# Reading a nanobody interface on a response regulatory domain

The starting design was a 113-residue nanobody, modelled against a response regulatory domain-containing protein, where it lay across strands, helices and loops.

Target sequence: MNLYILEDSVLIQNRLIRLVEEVPGMHVLGVASDMGSAYQALLGNDADALILDIQLADGNGLQLLKNIKQSKPGIKVVVLTNHVTEDNRLHAMRAGADGFLDKSTDFSLLQDYLLRWQQPDSNHQIN

Starting nanobody: EVQLVESGGGVVQPGGSLRLSCVASRITVSTRSMAWYRQTPGNQRDWLATIGRKGIISYADSVKGRFTVSRDNAKNTVYLQMNSLRPEDTALYYCRDLRDDYWGQGTLVTVSS

This is the structural model for those sequences.
């Protein structure tokens, strides 16, 4: 799966790149630090997944999430942010996010999401 | 058989420049996202840059402003222009087809003082 990263911190970008490339079957397609660059890149590339920070220097990434889900409804999106509020979580999930994670505490959970996205949905029903 | 063949590596002094080429056979580079990676001994391959099938380019921060990716569709070739080279750029450089996950064998770049 090819993954795009939208994050304006270079230190966090570098950490995310290493984390993604460590997951078998995941590959970094690119990075962006702003919504305009990210939107153009996602339209121009075959991205399967997106890691999205909603607090960006050029605005709120939730608007980008909405636009991207309209253009690429099958893209997997996890929001990774320091601005973990119930309001942000609700807006992200309503816009079509597949997960909402705290940068400060949940980096290891991000790898769990990436691994799950490469597996079929659980289809075992308890009989 | 699909092949990606990197060339243009060599020995260069700090501040120097090199242009790497990745010539593809049995795939068409213009229909795929193509990427450059590098690897030092004992480490995983590091992503450097991607050129998307529609021509959108992304760079890792460590090379942004110094390296430039381009594509020549007529020659079925992807390039990496490397400027302002530093000793830490010493590595084996690979191109990769991100659609079907093909790798080249790599070309060695050595930046020595």
């Amino acid at each position: 799966m090819n993954l795009y990263i939208l994050e304006d911190s270079v230190l966090i970008q570098n950490r995310l790149i290493r984390l993604v490339e460590e997951v078998p079957g995941m590959h970094v397609l690119g990075v962006a630090s702003d919504m305009g660059s990210a939107y153009q890149a996602l339209l121009g590339n075959d991205a399967d997944a997106l890691i999205l920070d909603i607090q960006l220097a050029d605005g709120n990434g939730l608007q980008l999430l909405k636009n991207i889900k309209q253009s690429k409804p099958g893209i997997k999106v996890v929001v990774l942010t320091n601005h973990v509020t119930e309001d942000n979580r609700l807006h992200a999930m309503r816009a079509g996010a597949d997960g909402f994670l705290d940068k400060s505490t949940d980096f290891s959970l991000l790898q769990d999401y990436l691994l799950r996205w490469q597996q079929p949905d659980s289809n075992h029903q308890i009989n | 058989e699909v092949q990606l063949v990197e060339s243009g590596g060599g020995v260069v002094q700090p501040g120097g420049s090199l242009r790497l080429s990745c010539v593809a056979s049995r795939i068409t580079v213009s229909t795929r996202s193509m990427a450059w990676y590098r690897q030092t001994p004992g480490n995983q391959r590091d992503w450097l840059a991607t050129i998307g099938r529609k021509g959108i380019i992304s760079y890792a921060d460590s090379v942004k402003g110094r390296f430039t990716v381009s594509r020549d569709n007529a020659k079925n070739t992807v390039y990496l222009q490397m400027n302002s080279l530093r000793p830490e750029d010493t590595a084996l450089y690979y191109c990769r087809d991100l659609r079907d996950d093909y790798w080249g064998q790599g070309t060695l770049v050595t930046v020595s003082s």

Numbering runs sequentially along each chain and follows no antibody scheme. The nanobody's framework supplied much of the interface: Trp47 rested on target Ile17, Val28, Gly30 and Val31, Tyr37 hydrogen-bonded to target Glu21, and Asp61 touched target Val10. Of its three variable loops, CDR2 met the target at Leu29 to Val31 and around Gly44 and Asp46, CDR3 reached target His27 through Arg96, and CDR1 made little contact.

All structures and binding effects here were computed, and only experiments could confirm them. Each variant was made from the running best, initially the starting design, and compared with it. Changes were always in the nanobody.

## 1. Positions 50 and 56

The first variant had valine in place of Thr50 and glutamate in place of Ile56. Thr50 had touched target Leu29 and hydrogen-bonded to its backbone, while Ile56 had rested on target Ala41 and Gly44.

The predicted effect was strongly negative, and the nanobody could not be placed reliably. Valine resembles threonine in shape but lacks its hydroxyl, and glutamate puts a charge where a nonpolar side chain had sat. Either could have caused the loss.

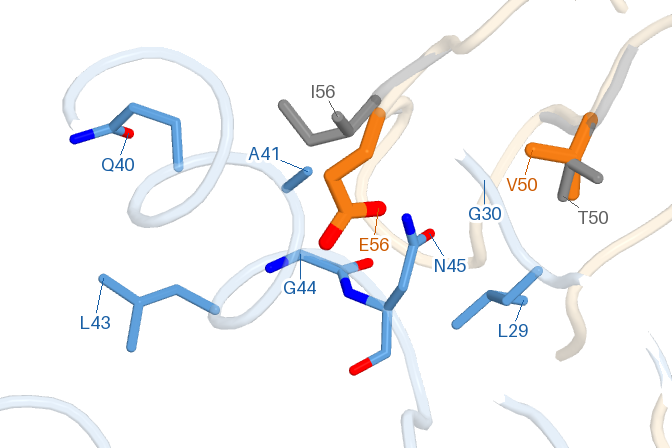
Valine in place of Thr50 and glutamate in place of Ile56 are overlaid on the earlier pose, with old side chains gray, new ones orange, and target residues, including Leu29, Ala41 and Gly44, blue. The close-ups each come from a single predicted structure, whose polar contacts are dashed; only those that persist from model to model count as bonds in the text.

## 2. Positions 52 and 53

Arginine went in place of Gly52, which had grazed target Asn45, and asparagine in place of Arg53, which had formed a salt bridge with target Asp46.

This pair had a large negative predicted effect and gave no dependable complex. Glycine fits spaces and backbone angles that other residues cannot, so arginine may have crowded or distorted CDR2.

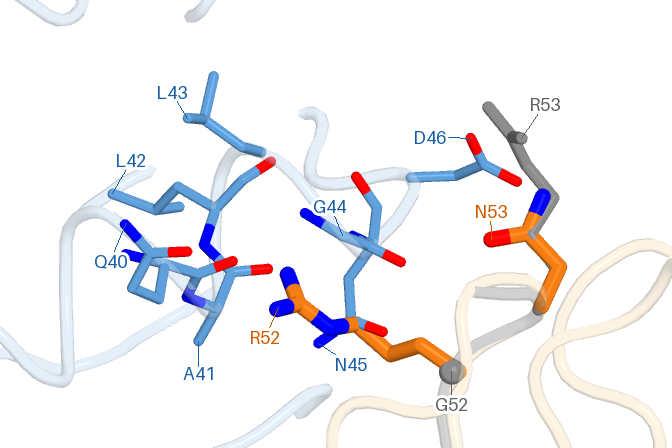
Arginine in place of Gly52 and asparagine in place of Arg53 are laid onto the earlier pose near target Gly44, Asn45 and Asp46.

## 3. Positions 33 and 50

This variant carried proline in place of Ser33 in CDR1 and arginine in place of Thr50. Ser33 had only brushed target Leu29, whose backbone Thr50 had bonded to.

The prediction was sharply negative, with no settled binding arrangement. Arginine was probably too long to reproduce threonine's close hydrogen bond, and proline may also have constrained CDR1.

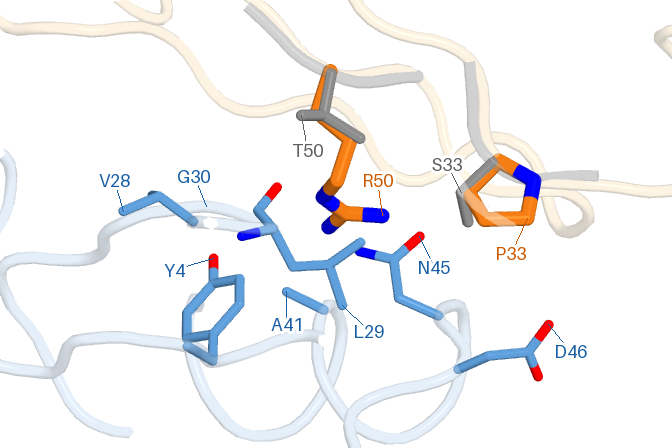
Proline in place of Ser33 and arginine in place of Thr50 are superimposed on the earlier pose beside target Val28, Leu29 and Gly30.

## 4. Positions 33 and 53

Threonine was put in place of Ser33, at the edge of target Leu29, and asparagine in place of Arg53, the charged partner of target Asp46.

The predicted effect was neutral, and the starting design was kept. Thr33 lightly touched target Leu29 and Asp46, and Asn53 hydrogen-bonded to that aspartate. An uncharged donor apparently could stand in for the salt bridge, which cast suspicion on the Gly52 change in variant 2.

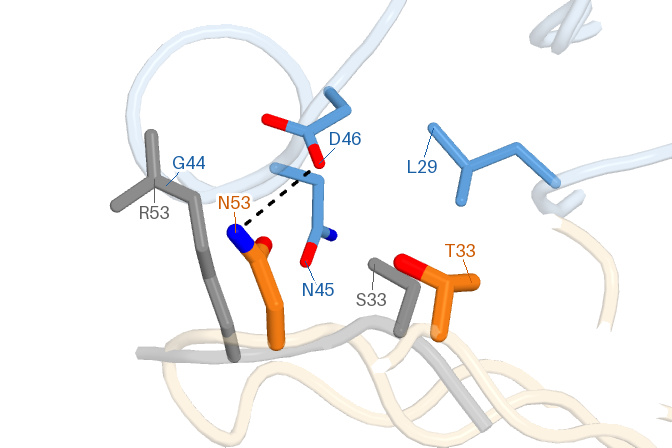
Threonine in place of Ser33 and asparagine in place of Arg53 appear with target Leu29 and Asp46.

## 5. Positions 52 and 98

Next came proline in place of Gly52 and phenylalanine in place of Leu98 in CDR3. Both old residues had made only faint contact, the glycine with target Asn45 and the leucine with target Asn2 and Val28.

The predicted effect was negative. The modelled placement was too uncertain to show why, though a stiffened CDR2 or a bulky ring in CDR3 might have fitted poorly.

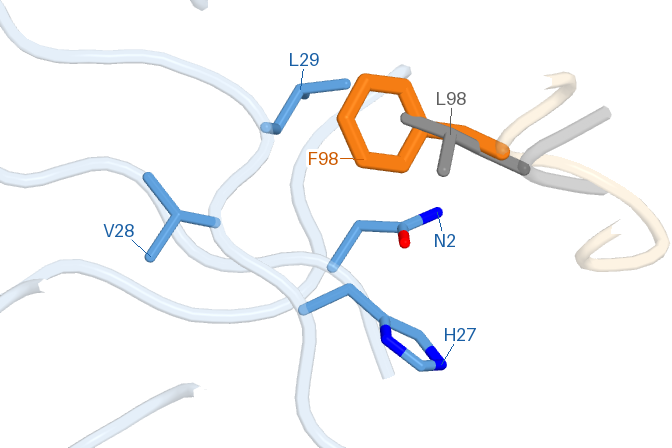
Phenylalanine in place of Leu98 is shown near target Asn2, His27, Val28 and Leu29.

## 6. Positions 52 and 58

Serine stood in place of Gly52, near target Asn45, and valine in place of Ser58, which had lain against target Gly30 and hydrogen-bonded to the backbone of target Val31.

A strongly negative effect was predicted, and no trustworthy pose emerged. Valine's side chain cannot make that hydrogen bond, but even a small side chain at position 52 may have shared the blame.

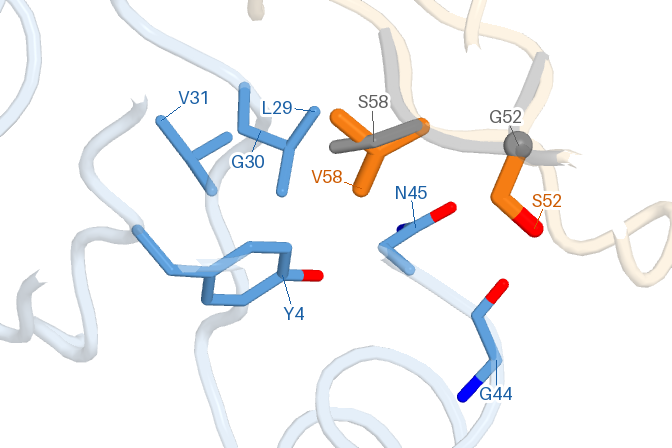
Serine in place of Gly52 and valine in place of Ser58 are overlaid on the earlier pose with target Gly30, Val31 and Asn45.

## 7. Positions 33 and 53

Here arginine went in place of Ser33, which had skimmed target Leu29, and glutamine in place of Arg53, which had paired with target Asp46.

The computed effect was negative by a wide margin, leaving the pose unresolved. Since threonine and asparagine had been tolerated at these positions, the longer side chains, particularly arginine, were plausibly harder to accommodate.

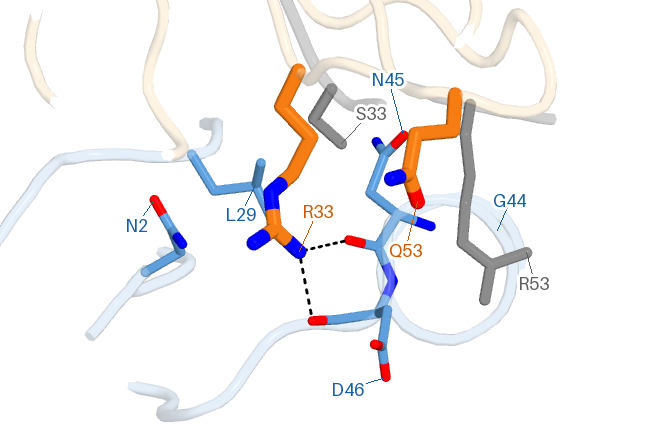
Arginine in place of Ser33 and glutamine in place of Arg53 are drawn with target Leu29, Asn45 and Asp46.

## 8. Positions 53 and 98

The changes were lysine in place of Arg53 and threonine in place of Leu98. Arg53 had held the salt bridge to target Asp46, whereas Leu98 had scarcely reached target Asn2 and Val28.

The predicted effect was strongly positive, and this variant became the running best. Thr98 sat against target Leu29, hydrogen-bonded to target Asp46 and used its own backbone to bond to target Asn2. Lys53 lay against target Gly44, their backbones joined by a hydrogen bond.

Elsewhere, the backbone of nanobody Ser33 bonded to target Asp46. Nanobody Tyr37 traded target Glu21 for His27 and the Val28 backbone, and nanobody Ile56 lost touch with target Gly44. A small hydroxyl-bearing residue probably suited the polar patch better than leucine had, although neither change was tested alone.

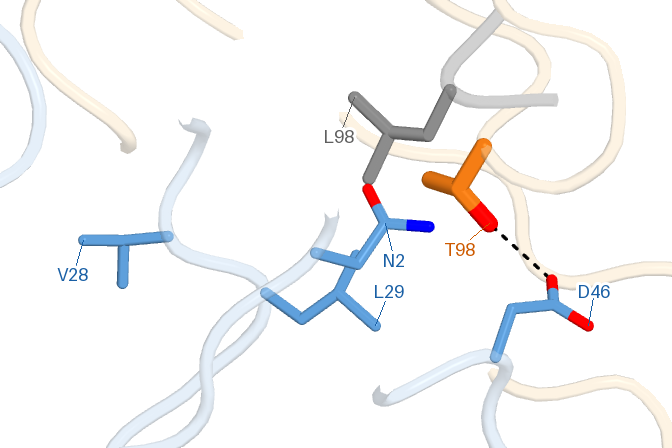
Threonine in place of Leu98 is shown among target Asn2, Val28, Leu29 and Asp46.

## 9. Positions 52 and 98

Methionine was put in place of Gly52, now just touching target Gly44, and isoleucine in place of Thr98, which had engaged target Asn2, Leu29 and Asp46.

Together they had a large negative predicted effect, with no reliable complex. Isoleucine keeps threonine's branching but has no hydroxyl to offer an aspartate, and methionine may have crowded CDR2.

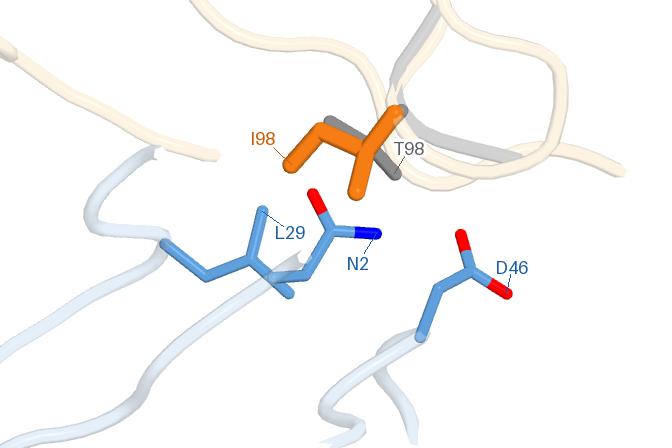
Isoleucine in place of Thr98 is laid onto the earlier pose beside target Asn2, Leu29 and Asp46.

## 10. Positions 59 and 96

This variant had phenylalanine in place of Tyr59, which had grazed target Val31, and isoleucine in place of Arg96, which had leaned on target His27 and hydrogen-bonded to target Asn2.

The prediction came out negative. Phe59 kept its faint contact, and Ile96 still touched the histidine but made no bond to the asparagine. Nanobody Ser33 lost its bond to target Asp46, and nanobody Tyr37 bonded to target Glu21 and His27 instead of Val28. Removing arginine's polar tip may have loosened the surrounding network.

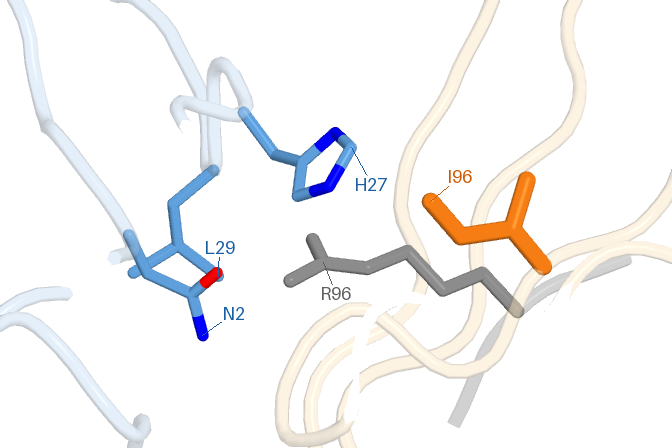
Isoleucine in place of Arg96 appears with target Asn2, His27 and Leu29.

## 11. Positions 32 and 33

In CDR1, lysine went in place of Arg32 and aspartate in place of Ser33. Arg32 had brushed target Asp46, and Ser33 had bonded to it through its own backbone.

The predicted effect was positive, and both changes entered the running best. Lys32 made no lasting contact. Asp33 nestled against target Asn45 and Asp46 and hydrogen-bonded to the latter's backbone. That brought two negative charges close together, but nanobody Lys53 and Arg99 both gained salt bridges to target Asp46, with Lys53 giving up its backbone bond to target Gly44. These positive neighbors may have offset the repulsion.

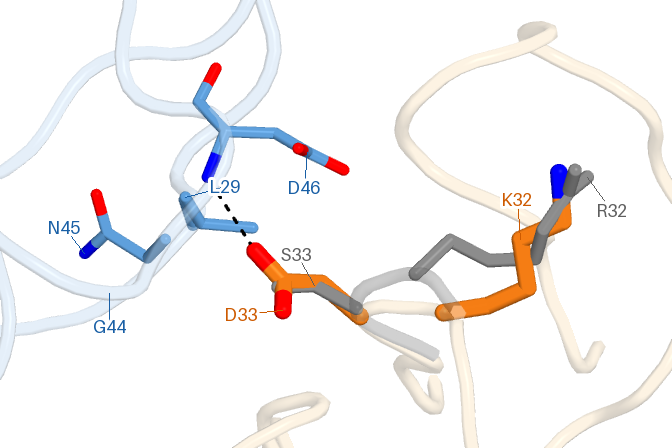
Lysine in place of Arg32 and aspartate in place of Ser33 are drawn with target Leu29, Asn45 and Asp46.

## 12. Positions 53 and 96

Histidine was tried in place of both Lys53, which had paired with target Asp46, and Arg96, which had met target Asn2 and His27.

A negative effect was predicted. His53 touched target Asn45 and bonded to the target Gly44 backbone, while His96 kept only the contact with target His27. Nanobody Tyr37 again lost its bond to target Val28. Being shorter and mostly uncharged, histidine probably could not sustain the salt bridge or the bond to the asparagine.

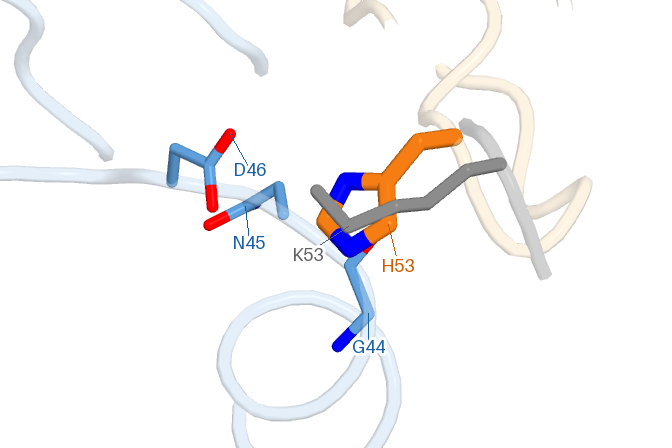
Histidine in place of Lys53 is shown beside target Gly44, Asn45 and Asp46.

## 13. Positions 56 and 101

Valine stood in place of Ile56, which had rested on target Gln40 and Ala41, and leucine in place of Asp101, which had lightly touched target His27.

The predicted effect was heavily negative, and the nanobody's position became uncertain. Valine may have packed less fully against the helix, but the known contacts did not explain so large a loss.

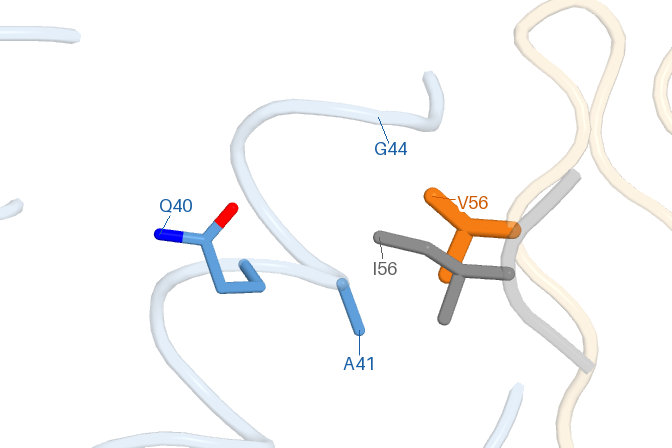
Valine in place of Ile56 appears near target Gln40, Ala41 and Gly44.

## 14. Positions 96 and 99

This variant carried serine in place of Arg96, the partner of target Asn2 and His27, and histidine in place of Arg99, which had formed a salt bridge with target Asp46.

Its computed effect was negative. Ser96 had no stable contact, His99 only skimmed target Asn2 and Asp48, and nanobody Tyr37 again left target Val28. The arginines' reach and charge likely mattered, though their contributions were not separated.

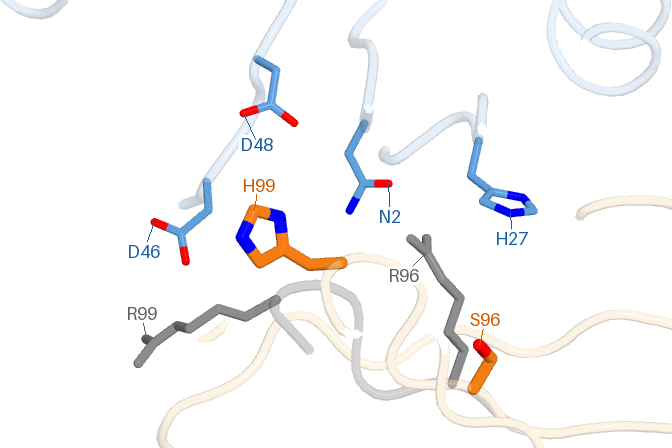
Serine in place of Arg96 and histidine in place of Arg99 are shown with target Asn2, His27, Asp46 and Asp48.

## 15. Positions 50 and 98

Isoleucine went in place of Thr50 and phenylalanine in place of Thr98. Both threonines had touched target Leu29, the first bonding to its backbone and the second to target Asn2 and Asp46.

The prediction was strongly negative and yielded no convincing pose. Each change removed a hydroxyl and added bulk where a close polar contact was probably needed.

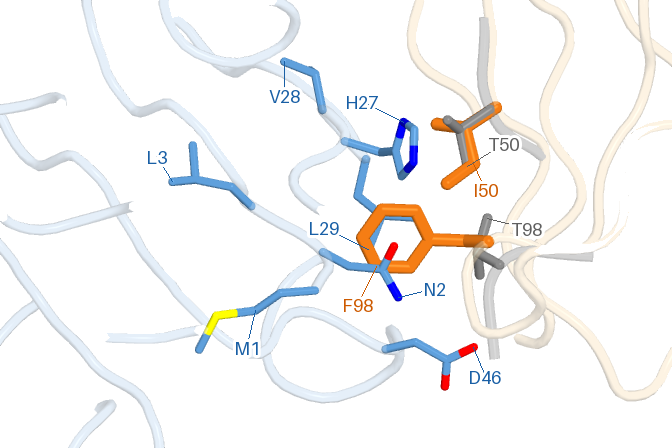
Isoleucine in place of Thr50 and phenylalanine in place of Thr98 are superimposed on the earlier pose near target Asn2, Leu29 and Asp46.

## 16. Positions 53 and 98

Serine was put in place of Lys53 and isoleucine in place of Thr98. Both old residues had held target Asp46, by a salt bridge and a hydrogen bond respectively.

The predicted effect was large and negative. No dependable contacts could be read, but removing two of that aspartate's partners at once was a plausible cause.

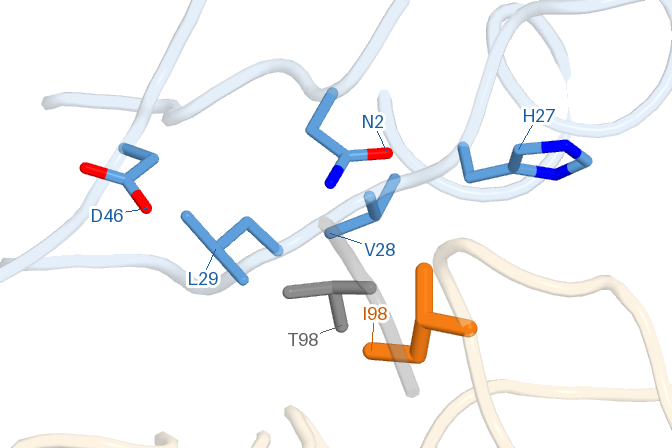
Isoleucine in place of Thr98 is drawn with target Asn2, His27, Leu29 and Asp46.

## 17. Positions 33 and 98

Asparagine stood in place of Asp33, which had touched target Asn45 and Asp46, and isoleucine in place of Thr98, which had contacted target Asn2, Leu29 and Asp46.

A strongly negative effect was computed, without a settled pose. Isoleucine at position 98 had now fared badly alongside three different changes, which implicated it without isolating it.

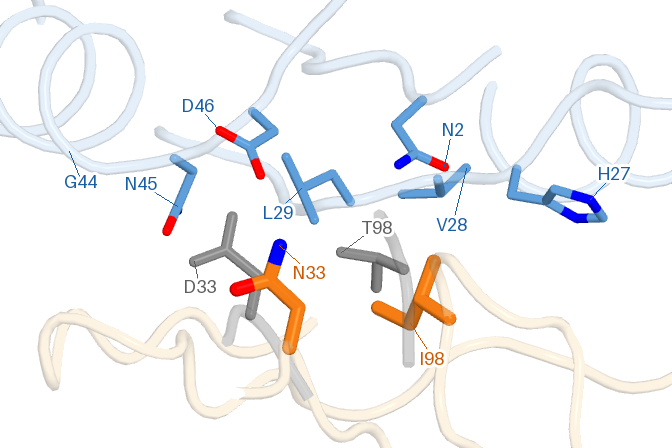
Asparagine in place of Asp33 and isoleucine in place of Thr98 appear with target Asn2, Leu29, Asn45 and Asp46.

## What the predictions favored

The best design overall was variant 11: EVQLVESGGGVVQPGGSLRLSCVASRITVSTKDMAWYRQTPGNQRDWLATIGKKGIISYADSVKGRFTVSRDNAKNTVYLQMNSLRPEDTALYYCRDTRDDYWGQGTLVTVSS

It combined lysine in place of Arg53 and threonine in place of Leu98, inherited from variant 8, with lysine in place of Arg32 and aspartate in place of Ser33. Relative to the start, the predicted effect was strongly positive, and the interface was modelled with moderate confidence.

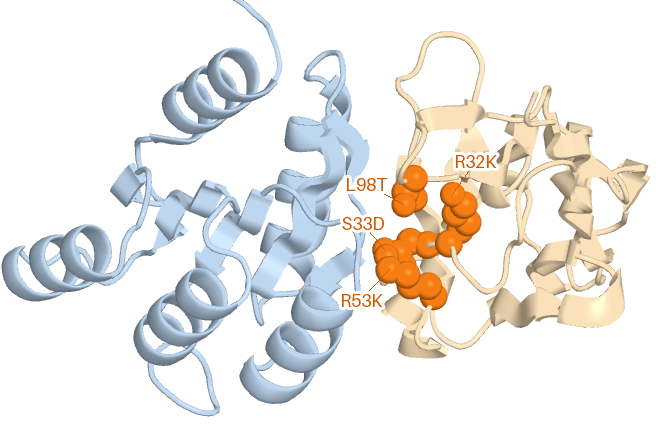
The whole final complex is shown with the target pale blue, the nanobody pale orange and side chains that differ from the start as orange spheres.

The predictions favored small hydroxyl-bearing residues at the nanobody's close polar contacts: Thr50 and Ser58 against the target backbone at Leu29 and Val31, and Thr98 beside target Asn2 and Asp46. Around that aspartate they favored long, positive side chains at nanobody positions 53 and 99, in whose company Asp33 was accommodated. Nanobody Arg96 supplied a long hydrogen-bond donor for target Asn2, and Ile56 a nonpolar surface for target Gln40 and Ala41. The framework aromatics Tyr37, Trp47 and Trp103 also carried the interface, though none was varied.

The predictions argued against replacing nanobody Gly52, putting nonpolar or bulky residues at positions 50, 58 and 98, shortening Arg96 or Arg99, and trimming or charging Ile56. Because every variant changed two residues, these preferences remained inferences, firmest at positions 50, 52, 96 and 98, where the pattern recurred.